A tyrosine on a loop, flanked by an aspartate and an arginine, marks one edge of an otherwise largely helical site on our target, a bacterial HEPN domain-containing protein.

The target reads: MEIAKANESLNAAEHCYTEGLYNSSVSRAYYSMYQAAQAALEAAGLKRAEWTHGGLHATFANELTRRRKLYSSFLARDLNVVQDLRHTADYRDSDVSKRQATRALAKAREFVSLIKKGMSNG

The starting design, a 94-residue minibinder, reads: MTDEEMMAELKEFYEEFAALREEFGGIPVAELSQDKKLKLFAKYLLSNAPPEIRKRFGLDNLDAEEDEEAKIAEMAAFFKNNPEYLREVFGEDQ

Modelled complex:
């Protein structure tokens, strides 16, 4: 269900990137990954009425990548690092660079693609 | 799990956290203040720690962002008040 929203967020991230809006591009890239991870959790029967970001990340990492091994543990790492880019106060610059946005977008494309593949009847 | 085993596992996660920051152009961990470093690593653990670490720090069943913030502060304080962890996990001689 949520996977179509992940595609919409990914498309928005691409658009922001082409416009040079790198902070917005990374924010939309993260949302695409978050929505895909939520869709994967729901497909695995792990739906919650409400997720904290930490709760969703940890459940995805531990249940889907470690215990069930449905996805590579690198996806859980990537979800966390792209979230951290949204908090630029923990970085030297107040703005996301083009290089950082390029990397975040590449990780979001791969993340959403692999989740879609894993959710199809395999 | 012994304290030595816990510190070794935490060190592996700390090294991963430090490498991820450099990969994405974050402030290197060596340049962060101790308080900032401990808080950021605690946040990383909240999102990424395996079950044994989560059990040790009580990271499961946090229902609100405020509860997560409280746990982050508790873990950061734990590391700050335990010189063995500072030395073995974070490479700090004090």
């Amino acid at each position: 269900m949520e996977i179509a929203k992940a595609n919409e967020s990914l498309n928005a991230a691409e658009h922001c990137y082409t416009e040079g809006l790198y902070n917005s591009s990374v924010s939309r890239a993260y949302y695409s990954m978050y929505q895909a991870a939520q869709a994967a959790l729901e497909a695995a029967g792990l739906k919650r009425a409400e997720w904290t970001h930490g709760g969703l990340h940890a459940t995805f990492a531990n249940e889907l990548t470690r215990r069930r091994k449905l996805y590579s543990s690198f996806l859980a790492r990537d979800l966390n690092v792209v979230q951290d880019l949204r908090h630029t106060a923990d970085y030297r610059d107040s703005d996301v660079s083009k290089r950082q946005a390029t990397r975040a977008l590449a990780k979001a494309r791969e993340f959403v693609s692999l989740i879609k593949k894993g959710m199809s009847n395999g | 799990m012994t304290d030595e085993e816990m510190m070794a596992e935490l060190k592996e996660f700390y090294e991963e956290f430090a490498a991820l920051r450099e990969e994405f152009g974050g402030i290197p961990v060596a340049e962060l203040s101790q308080d900032k470093k401990l808080k950021l690593f605690a946040k990383y653990l909240l999102s990424n720690a395996p079950p044994e670490i989560r059990k040790r720090f009580g990271l499961d069943n946090l229902d609100a962002e405020e509860d997560e913030e409280a746990k982050i502060a508790e873990m950061a304080a734990f590391f700050k008040n335990n010189p063995e962890y500072l030395r073995e996990v974070f490479g700090e001689d004090q």

Every structure and outcome here is computed, and none has been confirmed by experiment. Edits are always in the binder, and each mutant is compared with the working design, the best so far.

What happens with E31L and A49E, when E31 forms a salt bridge with target R92 and the backbone of A49 hydrogen-bonds to target N62 and R66? The pair is predicted to diminish binding sharply. No reliable bound arrangement emerges, so we cannot tell whether the lost charge or the larger loop residue is responsible.

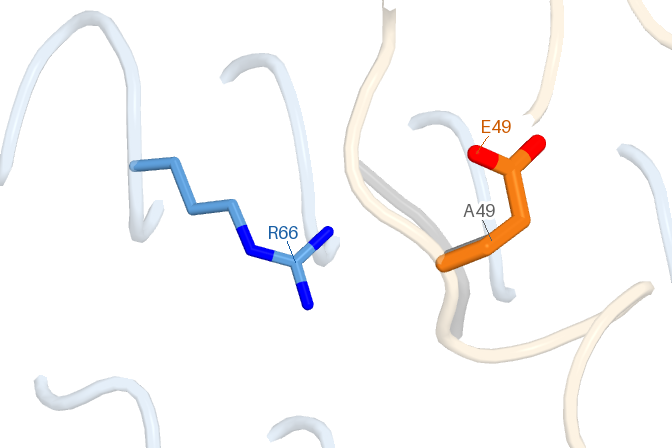
A49E is laid onto the earlier pose near target R66, with the old side chain gray, the new one orange and target residues blue. Here and below, any dashes link polar atoms that lie close in one sampled model; some don't hold up in repeat predictions, and the text doesn't count them.

How about L40F with E65L, where L40 rests against target D90, and E65 lies on target T52 and hydrogen-bonds to the backbone of H53? This mutant comes out far behind in the prediction, with no trustworthy placement. Leucine cannot make glutamate's side-chain hydrogen bond and phenylalanine needs more room, so either could be at fault.

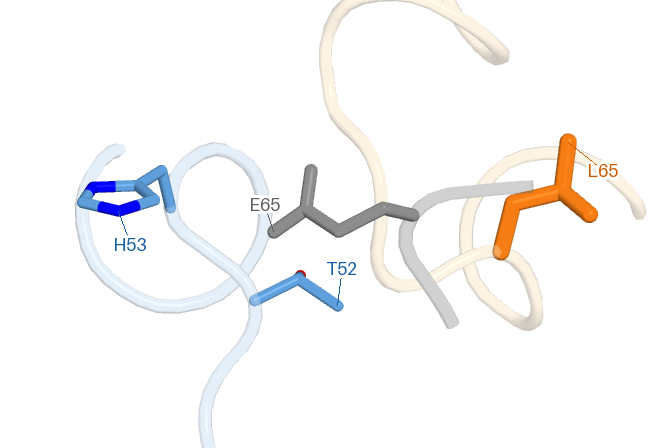
E65L is laid onto the earlier pose beside target T52 and H53.

What does S47G do to a second-helix serine that leans on target H57 and shares a backbone hydrogen bond with A58? The modelled interface improves greatly, and the edit is carried forward. Glycine only grazes target G54, H57, A58, A61 and N80, but binder F24 gains target D78 and V82, and binder G25 bonds through its backbone to target Q100. Removing the side chain probably lets the helices settle closer together.

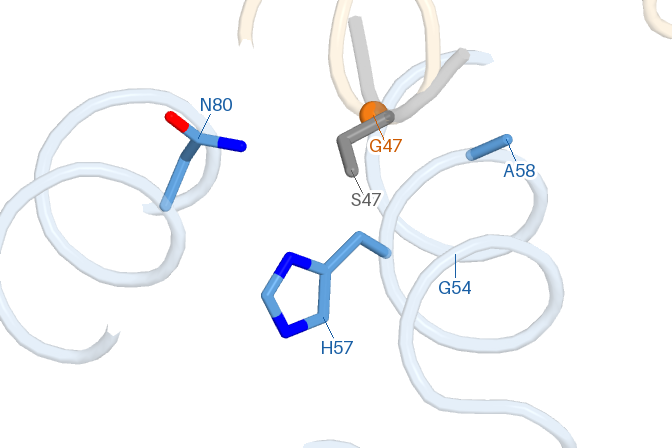
S47G is shown with target G54, H57, A58 and N80.

Now take E16D with K36L: what becomes of the design when E16 lies salt-bridged against target R77, and K36 touches target D90 and hydrogen-bonds to the backbone of A89? The combination is expected to hurt badly. D16 keeps the bridge but not the packing, L36 meets target Y91, and binder R21 loses its bridge to target D90. Shorter reach and lost charge may both contribute.

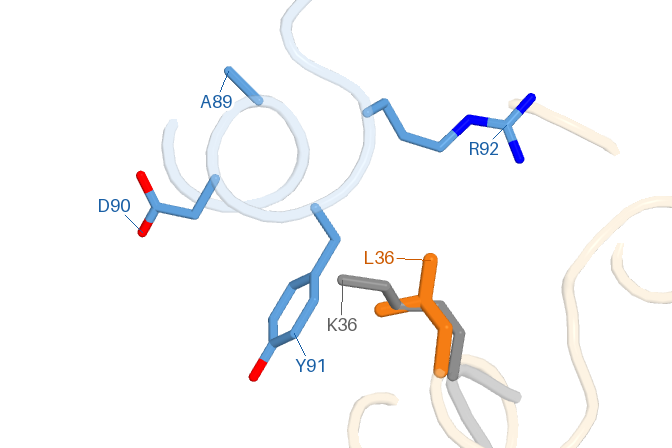
K36L is shown near target A89, D90, Y91 and R92.

What about A49L alone, at the alanine whose backbone bonds to target N62 and R66? It is predicted to be severely damaging, and the binder finds no dependable position. A loop lying this close to the target plausibly has no room for a larger side chain, which would fit the mutant containing A49E too.

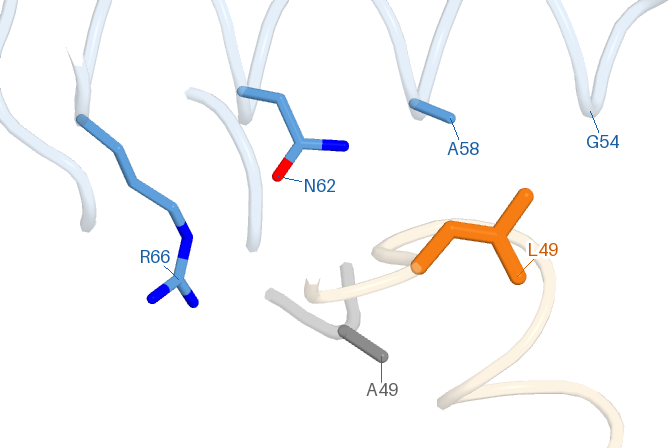
A49L is shown with target G54, A58, N62 and R66.

How does Y44A fare, replacing a ring that rests on target N80? The modelled interface deteriorates drastically, leaving no credible complex. The ring may supply surface that alanine cannot, and may also brace the binder's own helices.

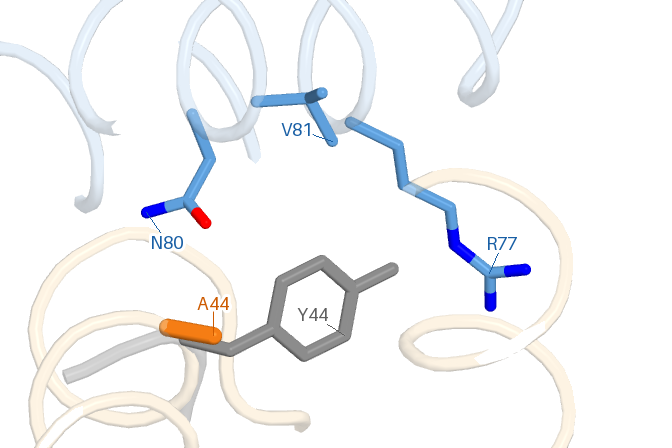
Y44A is shown near target R77, N80 and V81.

What follows from R21L and L62I, given that R21 bridges to target D90 and L62 brushes target T52? The mutant falls well behind in the prediction. L21 has no lasting partner, I62 still brushes T52, and binder E23, F24 and A49 lose contacts with target K107, D78 and R66, respectively. The disturbance seems widespread, and neither edit can be singled out.

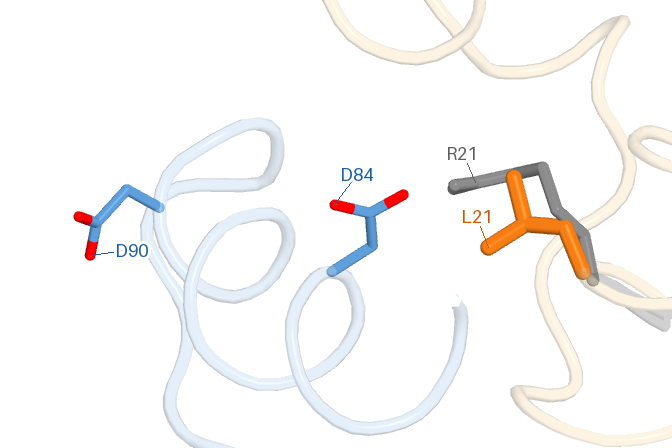
R21L is shown with target D84 and D90.

And I27F, in a binder loop that lies against target D90, Y91 and R92? It is predicted to be tolerated, with no real gain, and is not kept. The ring turns to target L85, T88 and Q100, while several contacts lapse, including binder R21's bridge to D90. Gains and losses apparently cancel.

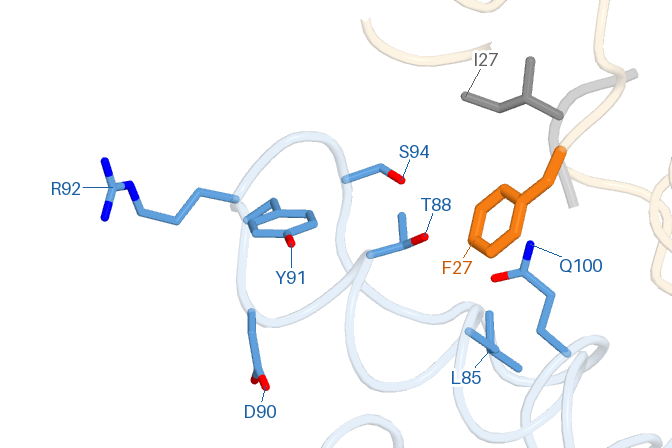
I27F is shown among target L85, T88, D90, Y91, R92 and Q100.

Where do F13Q and P51N lead, when F13 skims target R66 and P51 skims target N62? Together they are predicted to diminish binding substantially. Q13 still skims R66, and N51 gains a backbone hydrogen bond to N62, though binder R21, F24 and E68 each lose a contact. The local contacts do not explain the drop; perhaps the phenylalanine or proline supports the binder's fold.

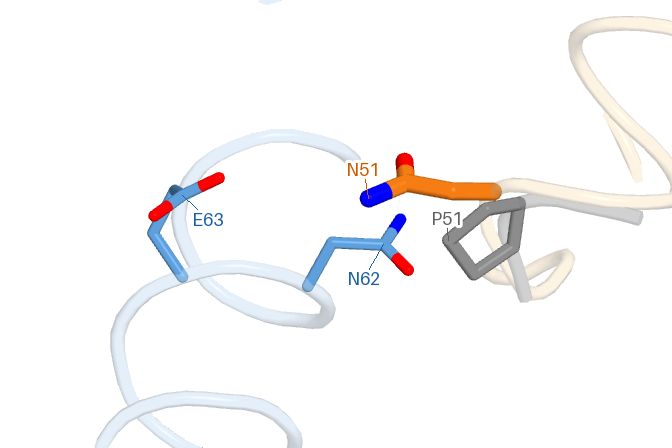
P51N is shown beside target N62 and E63.

What would I27W do against that same stretch of target D90, Y91 and R92? It comes out about level in the prediction, so isoleucine stays. Tryptophan lies on target T88, A89 and R92, and binder R21's bridge lapses again. This edge seems to accept large rings without rewarding them.

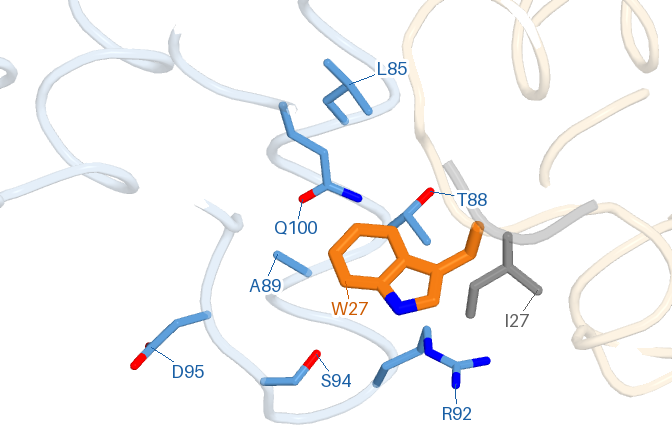
I27W is shown with nearby target residues including T88, A89 and R92.

Suppose we combine I27Q, at that loop contact, with G47Y, at the glycine grazing the target around H57 and A58: what then? The pair is expected to hurt. Q27 holds no steady contact, while Y47 reaches target H53, G54, H57 and Q83 and bonds to the backbone of A58. Binder F24 loses target D78 and V82, the contacts that arrived with glycine, suggesting that the ring props the helices apart, though I27Q may share the blame.

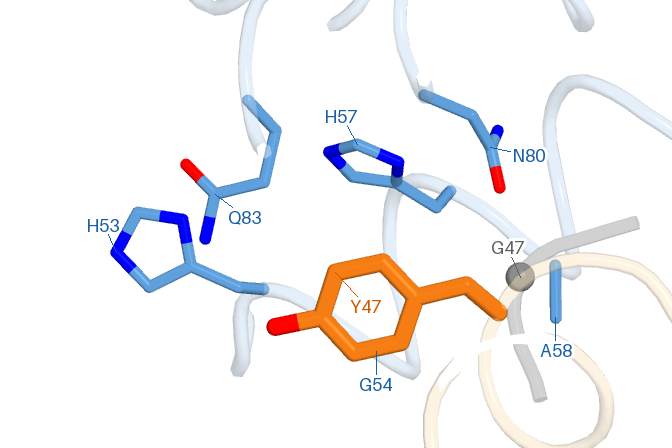
G47Y is shown with target H53, G54, H57, A58, N80 and Q83.

What of R21A with P51M, replacing the bridge to target D90 and the light touch on target N62? The modelled interface deteriorates, and the binder adopts a different pose. A21 now brushes target N62 and R66, and M51 brushes target D84. With the whole binder displaced, neither position can be judged separately.

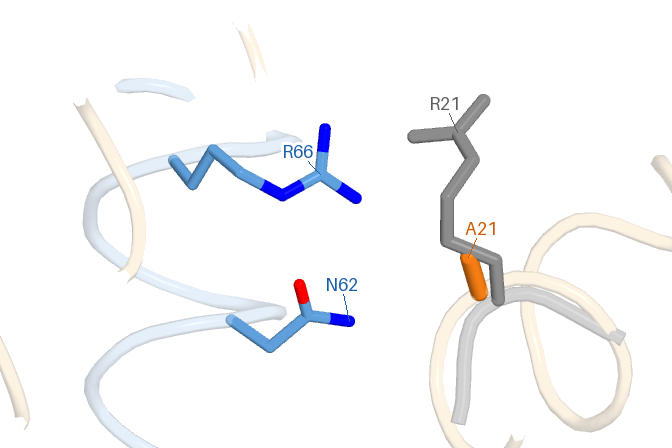
R21A is shown near target N62 and R66, with the old binder laid onto the new pose.

Which way do F24L and K39R go, when F24 nestles among target D78, V81, V82, L85, R103 and K107, and K39 has no regular partner? They are predicted to boost binding strongly, and both are kept. L24 retains V81, L85, R103 and K107, R39 remains unengaged, and binder Y44 gains target R77 and V81. Leucine may seat more comfortably in this hydrophobic patch, although an indirect effect of R39 cannot be excluded.

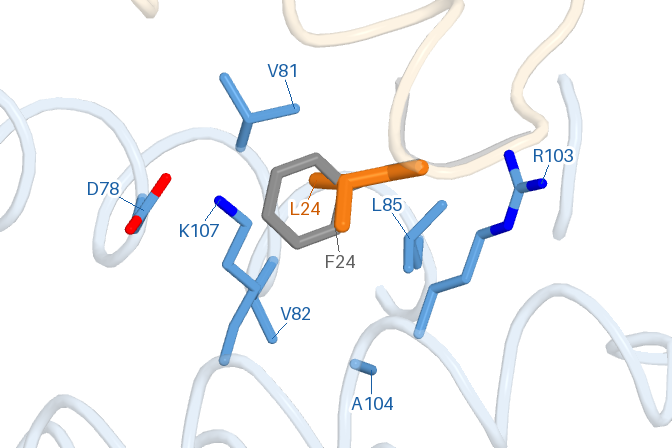
F24L is shown with target D78, V81, V82, L85, R103, A104 and K107.

What does K36I do, now that the lysine forms a salt bridge with target D90? It is predicted to make little difference and is set aside. I36 meets target Y91 and binder I27 gains target T88 and R92, while binder R21 loses D90. New packing seems to offset the lost bridges, so the earlier drop with E16D and K36L need not reflect the missing lysine.

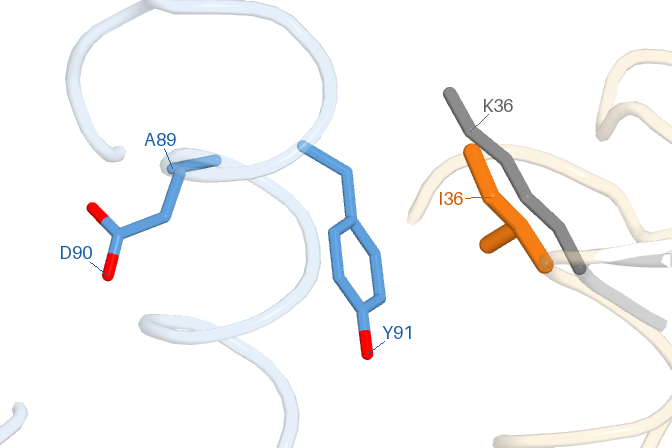
K36I is shown beside target A89, D90 and Y91.

How do L20A and G26M fare, where L20 rests on target R77 and V81, and G26 just reaches target Y91 and Q100? The pair is predicted to be advantageous, and both edits join the working design. A20 keeps its partners and M26 lies across target D84 and L85. Binder E23 takes over from binder E16 in bridging to target R77, despite nearing the like-charged D78. Alanine may allow a closer approach while methionine adds buried surface, but their shares are unknown.

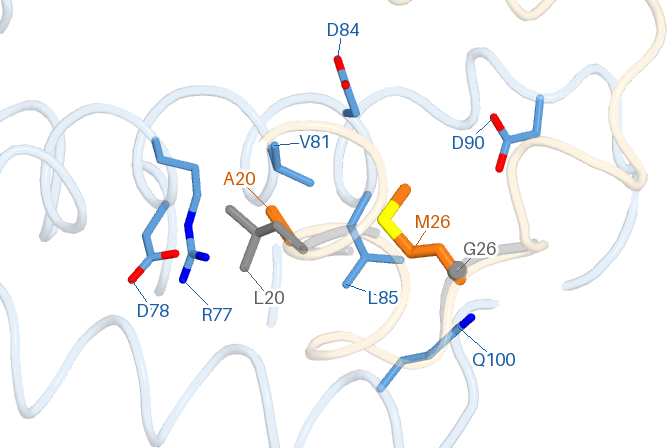
L20A and G26M are shown with target R77, D78, V81, D84, L85, D90 and Q100.

What happens with G47V and E68N, when G47 bonds to the backbone of target A58, and E68 hydrogen-bonds to target T52 and the backbone of G54 and G55? The mutant comes out far behind in the prediction. V47 presses on target G54, H57, A58 and N80, N68 loses its hold, and binder K43 parts from target N80 and D84. Valine probably crowds the seam, and asparagine may be too short for glutamate's bonds; either could account for the drop.

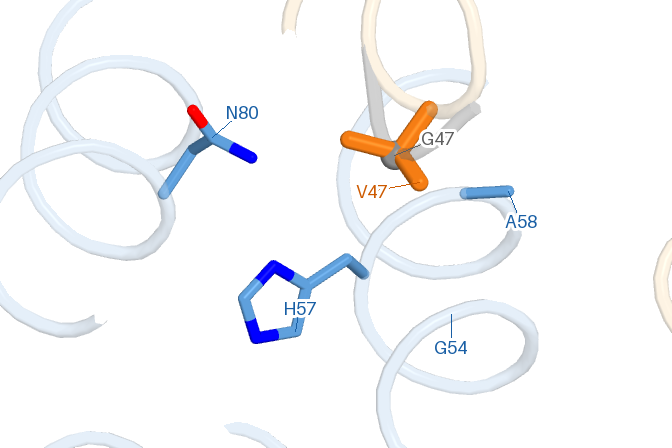
G47V is shown against target G54, H57, A58 and N80.

The best design overall carries L20A, F24L, G26M, K39R and S47G. It comes out far ahead of the start in the prediction, with a confidently modelled interface.

Its sequence is: MTDEEMMAELKEFYEEFAAAREELGMIPVAELSQDKKLRLFAKYLLGNAPPEIRKRFGLDNLDAEEDEEAKIAEMAAFFKNNPEYLREVFGEDQ

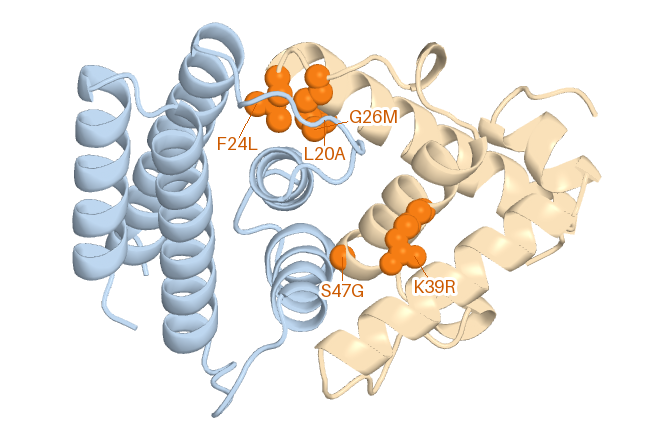
The final complex is shown with the target pale blue, the binder pale orange and the changed side chains as orange spheres.

So what does this target want? The predictions favor glycine at binder position 47, against target A58, alanine at 49, beside target N62 and R66, and tyrosine at 44, over target R77, N80 and V81. They also favor alanine at 20, leucine at 24 and methionine at 26 along the target helix from R77 to L85, though each arrived with another edit.

Around that core, the best model uses binder E23 against target R77 and K107, binder K43 against target N80, Q83 and D84, and binder E65 and E68 against target T52 and the backbone just after it. The edge at target D90 and Y91 looks more forgiving, accepting rings at binder position 27 and isoleucine at 36 without benefit. The predictions argue against bulk at 47 or 49 and against removing the ring at 44 and, less certainly, against replacing the glutamates at 65 and 68.